# Designing a minibinder against a transglycosylase SLT domain-containing protein

The target was a transglycosylase SLT domain-containing protein from Streptomycetaceae.

Target sequence: MERTSKPSYPDNLNGWVAEAVDVMRTRGIPGSAAAIHVAIEHESGGDPDATNYDDLNARAKNNSRGLMQVVPTTFRAYHVPGTSWDITDPVANICAACAYAADTYGSIDNVVATRCGGKCWKGY

Starting binder sequence: QSSYSGFKSDEELIEYIRGMSKEELERVLEEAARRLREAGSPNALELAEILEGITSPEEAYQFLSYLKEFDEDFFEELKKAIVEALQ

The two are predicted to dock like this:
């Protein structure tokens, strides 16, 4: 019988978010897929390679990167063990962002709530 | 050759680490973490904790490359511990 077991996560935005949520649950990091999707839409439009080249932090090499626009200093401080050290990796980026949001705002869901469910987004 | 100037560049060190076997790497990182805990600075203690989560040469390569690009002070402190651990 051929084994049909493959990673349960498709290689797309929905799959990356689902995988990140499962990692977060293992690590005790709060955050819903719905809130993560809202934040991703506003921060990068779903582009894992998004980089903000025009901010003043670009000259200090601390410009925002990836799906949730995490800066390098935040990525190191909130890196989730078992995820990639590539800041643009979808799962690693989401997990670090949500760990930061948990520490700073209580959860990524709280971030979204204070941005009117996403209707008055101002970053985080 | 690993004590101070056994590598001609940081890139040479990073590639050397990438080429290690998993078993060799684990021994080196365990010793580096021990040295970092002995040093006891906030940066050293944070580095020691991160090293406990690194179990493959590719992870180590990615982490060292990240530090070299974004966290120079952390890179230099980790480099010292690794170079000493390679002796």
């Amino acid at each position: 019988m051929e084994r049909t077991s493959k990673p349960s996560y498709p290689d797309n935005l929905n799959g990356w978010v689902a995988e990140a949520v499962d990692v977060m649950r293992t690590r005790g990091i709060p955050g819903s897929a719905a809130a993560i999707h809202v934040a991703i839409e506003h921060e990068s439009g779903g582009d894992p390679d998004a980089t903000n080249y025009d901010d003043l932090n670009a000259r200090a090499k601390n410009n925002s990167r990836g799906l949730m626009q995490v800066v390098p200093t935040t990525f190191r401080a909130y890196h989730v063990p078992g995820t990639s050290w590539d800041i643009t990796d979808p799962v690693a980026n989401i997990c670090a962002a949500c760990a930061y949001a948990a520490d700073t705002y209580g959860s990524i869901d709280n971030v979204v709530a204070t941005r009117c469910g996403g209707k008055c987004w101002k970053g985080y | 050759q690993s004590s101070y100037s056994g590598f001609k560049s940081d890139e040479e060190l990073i590639e050397y680490i990438r080429g290690m076997s998993k078993e060799e790497l684990e021994r080196v990182l365990e010793e580096a973490a021990r040295r970092l805990r002995e040093a006891g600075s906030p940066n050293a203690l944070e580095l020691a904790e991160i090293l406990e989560g690194i179990t493959s040469p590719e992870e180590a390569y990615q982490f060292l490359s990240y530090l070299k690009e974004f966290d120079e002070d952390f890179f230099e402190e980790l480099k010292k511990a690794i170079v000493e651990a390679l002796q």

All structures and binding outcomes described here were predicted by computation, and none was measured.

## 1. Glu46Leu/Asp71Met

The Glu46Leu/Asp71Met mutant, built from the starting design, was predicted to be a far weaker binder. The binder's Glu46, in helix 4, and Asp71, in a loop, had formed salt bridges with target Arg76. Their uncharged replacements could not, which may explain why no reliable binding mode emerged.

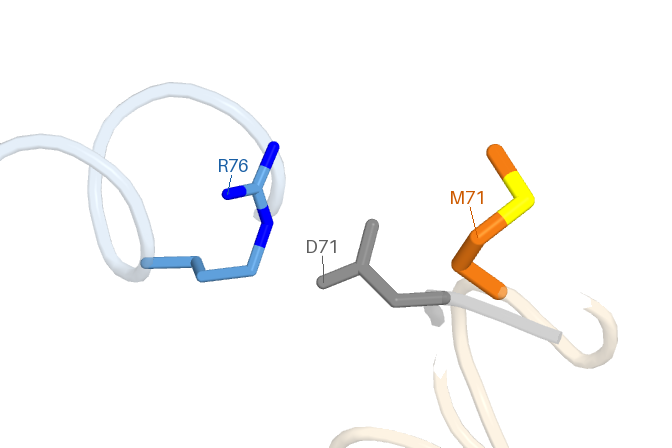
Asp71Met near target Arg76, overlaid on the earlier pose, with the old side chain gray, the new one orange and the target blue. Throughout, dashed lines are the polar contacts of just the one model drawn; the description keeps to bonds found in a majority of the models.

## 2. Glu59Gly/Tyr66His

Swapping in Glu59Gly/Tyr66His greatly weakened predicted binding. In helix 5, Tyr66 had lain against target Pro72, Phe75, Arg76 and Trp85 and hydrogen-bonded to the Pro72 backbone, while Glu59 only grazed Trp85. The mutant could not be placed confidently. Histidine was perhaps too small and polar for this patch, and glycine may have loosened the helix.

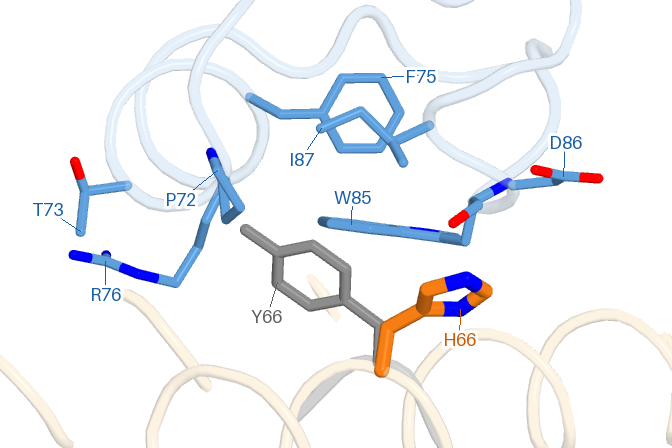
Tyr66His overlaid on the earlier pose, with target residues including Pro72, Phe75 and Trp85.

## 3. Glu59Gln/Phe70Ile

With Glu59Gln/Phe70Ile, modelled binding weakened. The ring of Phe70, in helix 5, had rested on target Arg65 and Pro72. Branched isoleucine may have covered them poorly, although the pose was uncertain and the peripheral Glu59Gln could also have contributed.

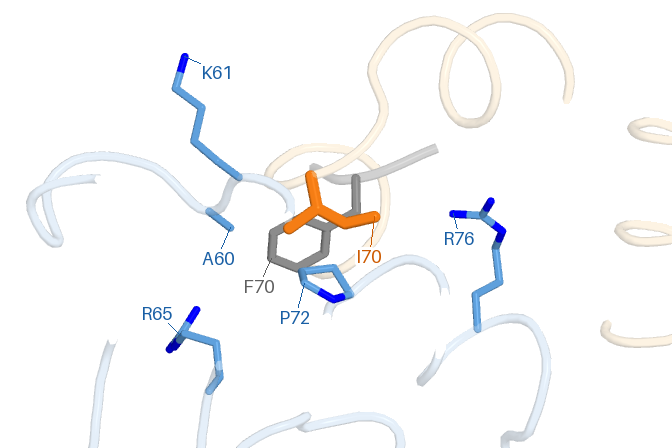
Phe70Ile with target residues including Arg65 and Pro72.

## 4. Gln62Pro/Tyr66Lys/Leu67Lys

The Gln62Pro/Tyr66Lys/Leu67Lys mutant was predicted to bind far less tightly than the starting design, which remained the current lead. Gln62 had contacted target Trp85, Tyr66 had covered the surrounding patch, and Leu67 had brushed target Arg76. No dependable complex emerged. Proline probably distorted helix 5, and the lysines would have brought positive charge near that arginine.

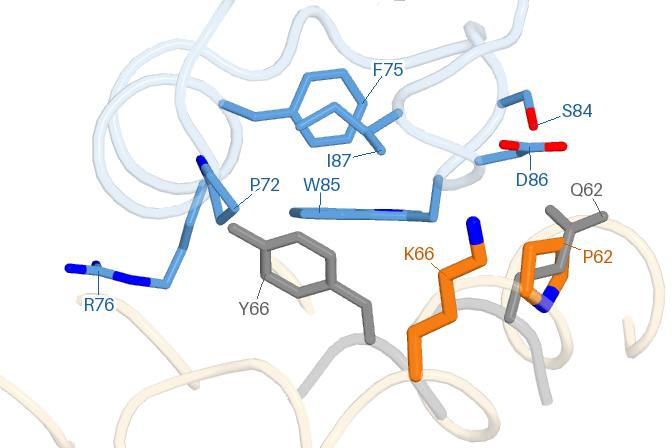
Tyr66Lys and Gln62Pro overlaid on the earlier pose, with target residues including Arg76 and Trp85.

## 5. Phe63Leu/Tyr66Phe

For Phe63Leu/Tyr66Phe, the computed outlook was strongly positive, and this mutant became the current lead. Leu63 preserved the helix 5 contact with target Trp85. Phe66 gave up the hydrogen bond to target Pro72, but kept the ring's packing and also reached target Ile87. A wholly nonpolar ring may have suited this patch better, although the edits were not separated.

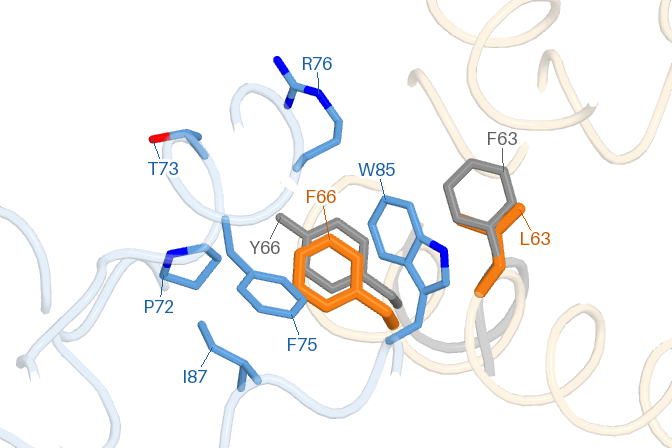
Tyr66Phe and Phe63Leu with target residues including Pro72, Trp85 and Ile87.

## 6. Asp71Phe

Built from the current lead, Asp71Phe was predicted to be the stronger binder and was carried forward. This loop position exchanged its salt bridge with target Arg76 for packing against Pro72, Thr73 and Arg76. The surface buried by the ring apparently outweighed the lost charge pairing, perhaps because binder Glu46 still paired with the arginine.

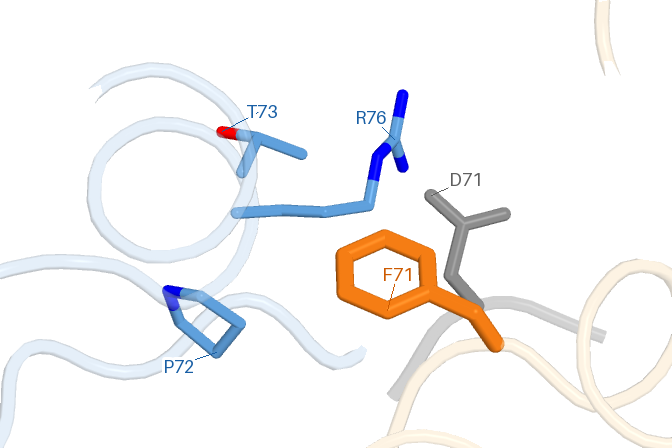
Asp71Phe with target Pro72, Thr73 and Arg76.

## 7. Ala33Lys/Leu63Phe/Phe71Thr

Introducing Ala33Lys/Leu63Phe/Phe71Thr left a weaker predicted binder. Position 33, in helix 3, made no lasting target contact, and Phe63 still met target Trp85. Thr71, however, only skimmed target Arg76, making the loss of the loop's ring the likeliest cause.

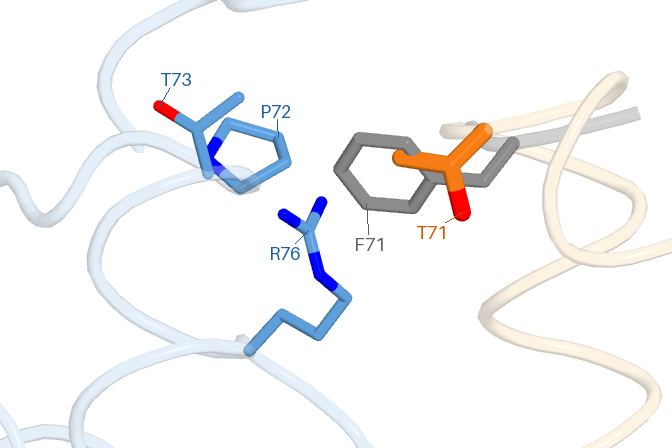
Phe71Thr with target Pro72, Thr73 and Arg76.

## 8. Glu59Lys/Phe66Asn/Phe74Thr

With Glu59Lys/Phe66Asn/Phe74Thr, predicted binding fell sharply. Phe66 had covered target Pro72, Phe75, Arg76 and Trp85, and Phe74, in helix 6, had leaned on Arg76. The mutant found no clear pose. Small polar residues presumably could not replace these rings, while the effect of reversing the charge at binder position 59 remained unresolved.

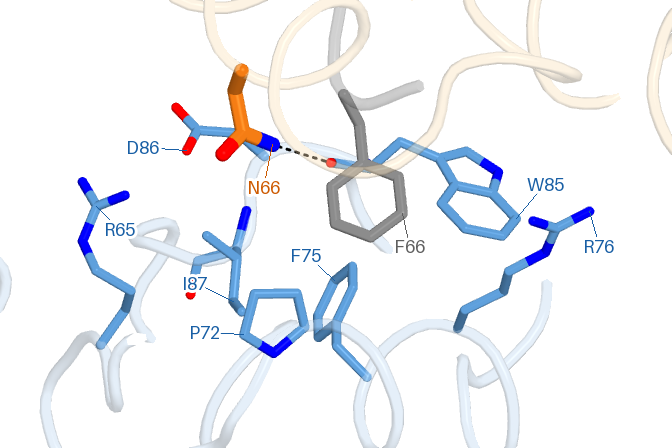
Phe66Asn with target residues including Pro72, Phe75 and Trp85.

## 9. Phe66Asn/Phe71Leu

The Phe66Asn/Phe71Leu mutant was expected to bind far less tightly than the current lead. Both rings had pressed against target Pro72 and Arg76, and without them the binder's placement was uncertain. Leucine kept position 71 nonpolar, but asparagine probably matched the hydrophobic patch poorly.

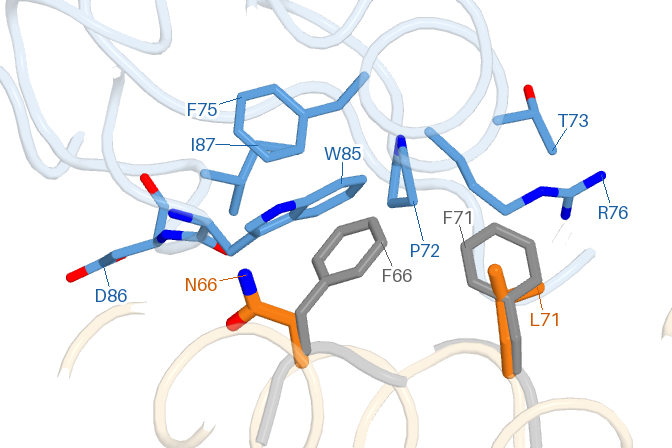
Phe66Asn/Phe71Leu overlaid on the earlier pose, with target residues including Pro72 and Arg76.

## 10. Ile50Tyr/Gln62Ile/Glu69Asn

The predicted outlook for Ile50Tyr/Gln62Ile/Glu69Asn was strongly negative. Ile50, in helix 4, had packed against target Trp85. In helix 5, Gln62 had hydrogen-bonded to target Ser84 and the Trp85 backbone, and Glu69 had formed a salt bridge with target Arg65. No convincing pose remained, possibly because these polar links were lost or tyrosine crowded the tryptophan.

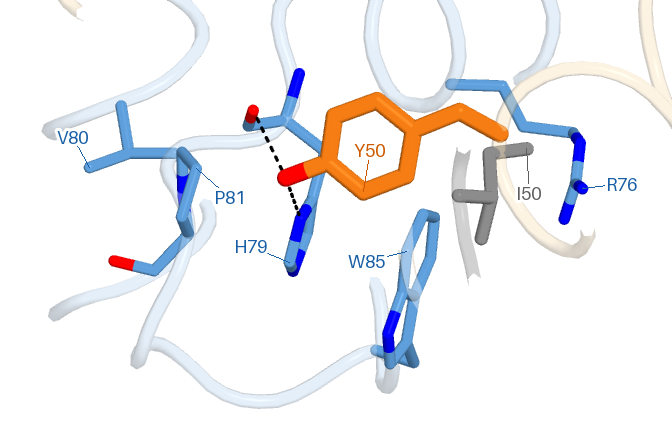
Ile50Tyr with target residues including Pro81 and Trp85.

## 11. Glu46Lys/Ile54Ala/Leu63Lys

Derived from the current lead, Glu46Lys/Ile54Ala/Leu63Lys was modelled as a much weaker binder. Glu46 had paired with target Arg76, while Leu63 and, marginally, the loop residue Ile54 had touched target Trp85. Repulsion from the arginine and a charge buried beside the tryptophan were plausible causes, although no trustworthy pose showed either.

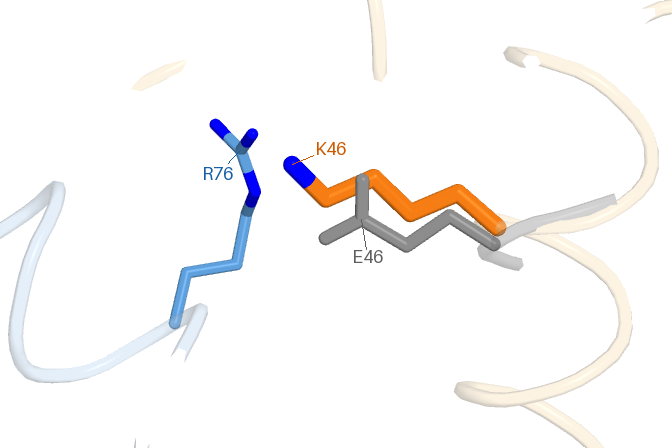
Glu46Lys overlaid on the earlier pose, with target Arg76.

## 12. Leu63Ile/Phe71Tyr/Phe74Trp

Swapping in Leu63Ile/Phe71Tyr/Phe74Trp gave a far poorer predicted binder. Leu63 had adjoined target Trp85, and both phenylalanines had contacted target Arg76. Although conservative, the edits left the complex poorly defined, suggesting limited tolerance for altered branching, an added hydroxyl or a larger ring.

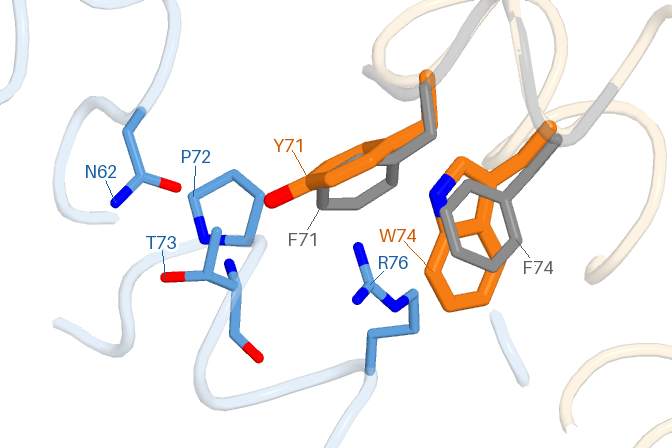
Phe71Tyr and Phe74Trp overlaid on the earlier pose, with target Asn62, Pro72, Thr73 and Arg76.

## 13. Phe66Leu/Phe70Tyr

With Phe66Leu/Phe70Tyr, computed binding weakened greatly. Leu66 still touched target Phe75 and Trp85 but no longer reached Pro72 or Arg76. Tyr70 stayed against target Pro72 and traded packing on Arg65 for a hydrogen bond to it. Hydrophobicity alone thus seemed insufficient at binder position 66, although the tyrosine may have shared the blame.

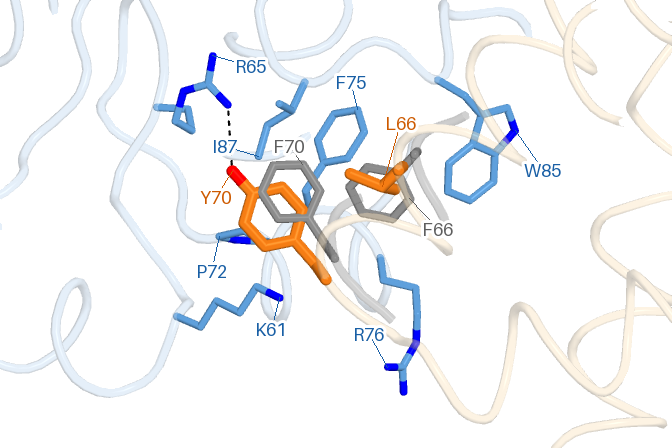
Phe66Leu/Phe70Tyr with target residues including Arg65, Pro72, Phe75 and Trp85.

## 14. Leu63Lys/Phe71Tyr

The Leu63Lys/Phe71Tyr mutant was predicted to bind much less tightly than the current lead. Lysine put a charge where leucine had met target Trp85, and tyrosine added a hydroxyl to the ring that had covered target Pro72, Thr73 and Arg76. Either group might have been costly to bury, but the pose was too uncertain to tell.

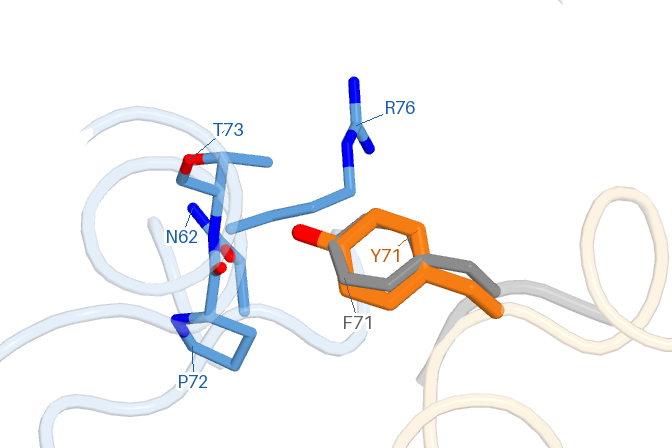
Phe71Tyr overlaid on the earlier pose, with target Asn62, Pro72, Thr73 and Arg76.

## 15. Glu59Leu/Gln62His/Glu69Ser

For Glu59Leu/Gln62His/Glu69Ser, the modelled outlook was strongly unfavorable. Glu59 had scarcely reached the target, whereas Gln62 had hydrogen-bonded to target Ser84 and Trp85, and Glu69 had paired with target Arg65. As in mutant 10, no reliable pose emerged, hinting that one or both of binder Gln62 and Glu69 helped position helix 5.

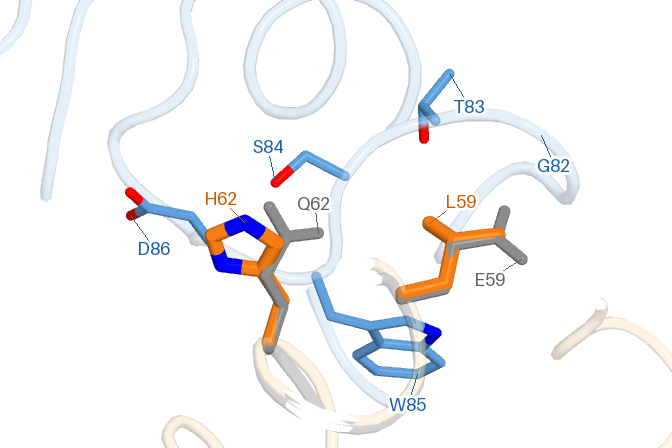
Gln62His and Glu59Leu overlaid on the earlier pose, with target residues including Ser84 and Trp85.

## 16. Ile17Leu/Leu63Phe

Built from the current lead, Ile17Leu/Leu63Phe was predicted to be neither stronger nor weaker and was not retained. Position 17, in helix 2, had no stable target contact. Phe63 met target Trp85 as leucine had, while binder Glu59 gained packing on Trp85 and a hydrogen bond to the target's Gly82 backbone. This tolerance pointed indirectly to Tyr66Phe as the main source of the gain in mutant 5.

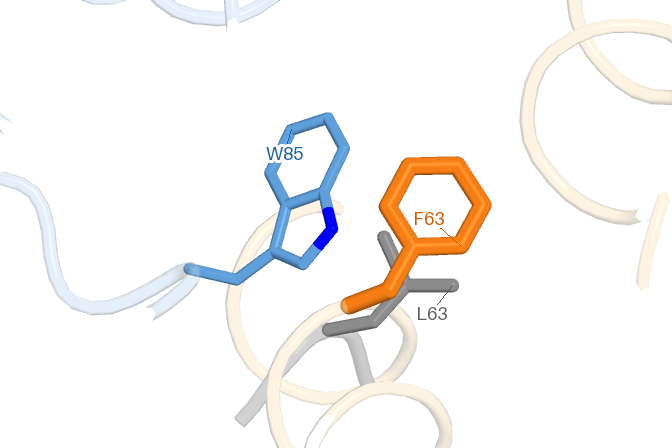
Leu63Phe with target Trp85.

## 17. Ala39Glu/Gly53Tyr/Phe74Met

Introducing Ala39Glu/Gly53Tyr/Phe74Met produced a stronger predicted binder, which became the current lead. Tyr53, in helix 4, lay against target Pro81, where glycine had made no steady contact. Met74 maintained the packing on target Arg76, and position 39, in helix 3, stayed out of the interface. Aromatic rings often stack well on proline, so Tyr53 plausibly helped, although no mutant isolated it.

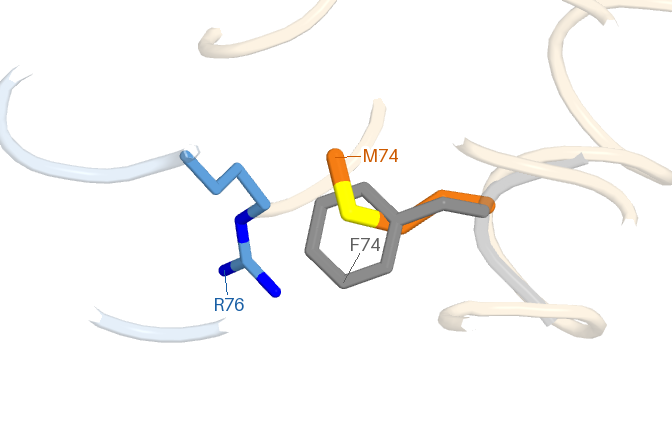
Phe74Met with target Arg76.

## 18. Glu59Ala

With Glu59Ala, predicted binding held steady, and the edit was not kept. Alanine lost the glutamate's glancing contacts with target Gly82, Thr83 and Trp85, suggesting that they had contributed little.

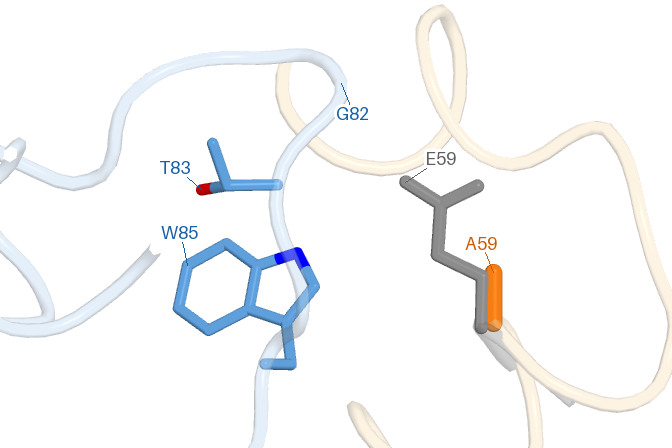
Glu59Ala with target Gly82, Thr83 and Trp85.

## The final design and what the predictions favored

The best design was mutant 17, carrying Ala39Glu/Gly53Tyr/Phe63Leu/Tyr66Phe/Asp71Phe/Phe74Met. It was predicted to bind far better than the starting design, through a confidently modelled interface.

Final binder sequence: QSSYSGFKSDEELIEYIRGMSKEELERVLEEAARRLREEGSPNALELAEILEYITSPEEAYQLLSFLKEFFEDMFEELKKAIVEALQ

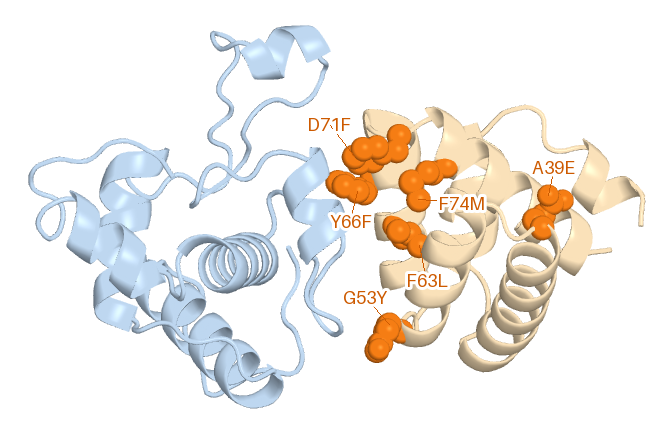
The final complex, with the target pale blue, the binder pale orange and side chains differing from the start as orange spheres.

The predictions favored a nonpolar face centered on binder Phe66, which spanned target Pro72, Phe75, Arg76, Trp85 and Ile87. Binder Phe70 and Phe71 extended this face around target Pro72, and Phe71 was the only gain shown by a single edit. Binder Ile50 and either leucine or phenylalanine at position 63 suited target Trp85. The best design also set Met74 against target Arg76 and Tyr53 against target Pro81.

Around this face, the favored designs kept binder Glu46 and Glu69 opposite target Arg76 and Arg65, respectively, and Gln62 as a hydrogen-bonding partner for target Ser84. Binder Glu59 appeared dispensable. Although the evidence came from combined edits, the predictions favored avoiding smaller or polar residues at binder position 66, lysine at 46 or 63, proline within helix 5, isoleucine or tyrosine at 70, and threonine or tyrosine at 71.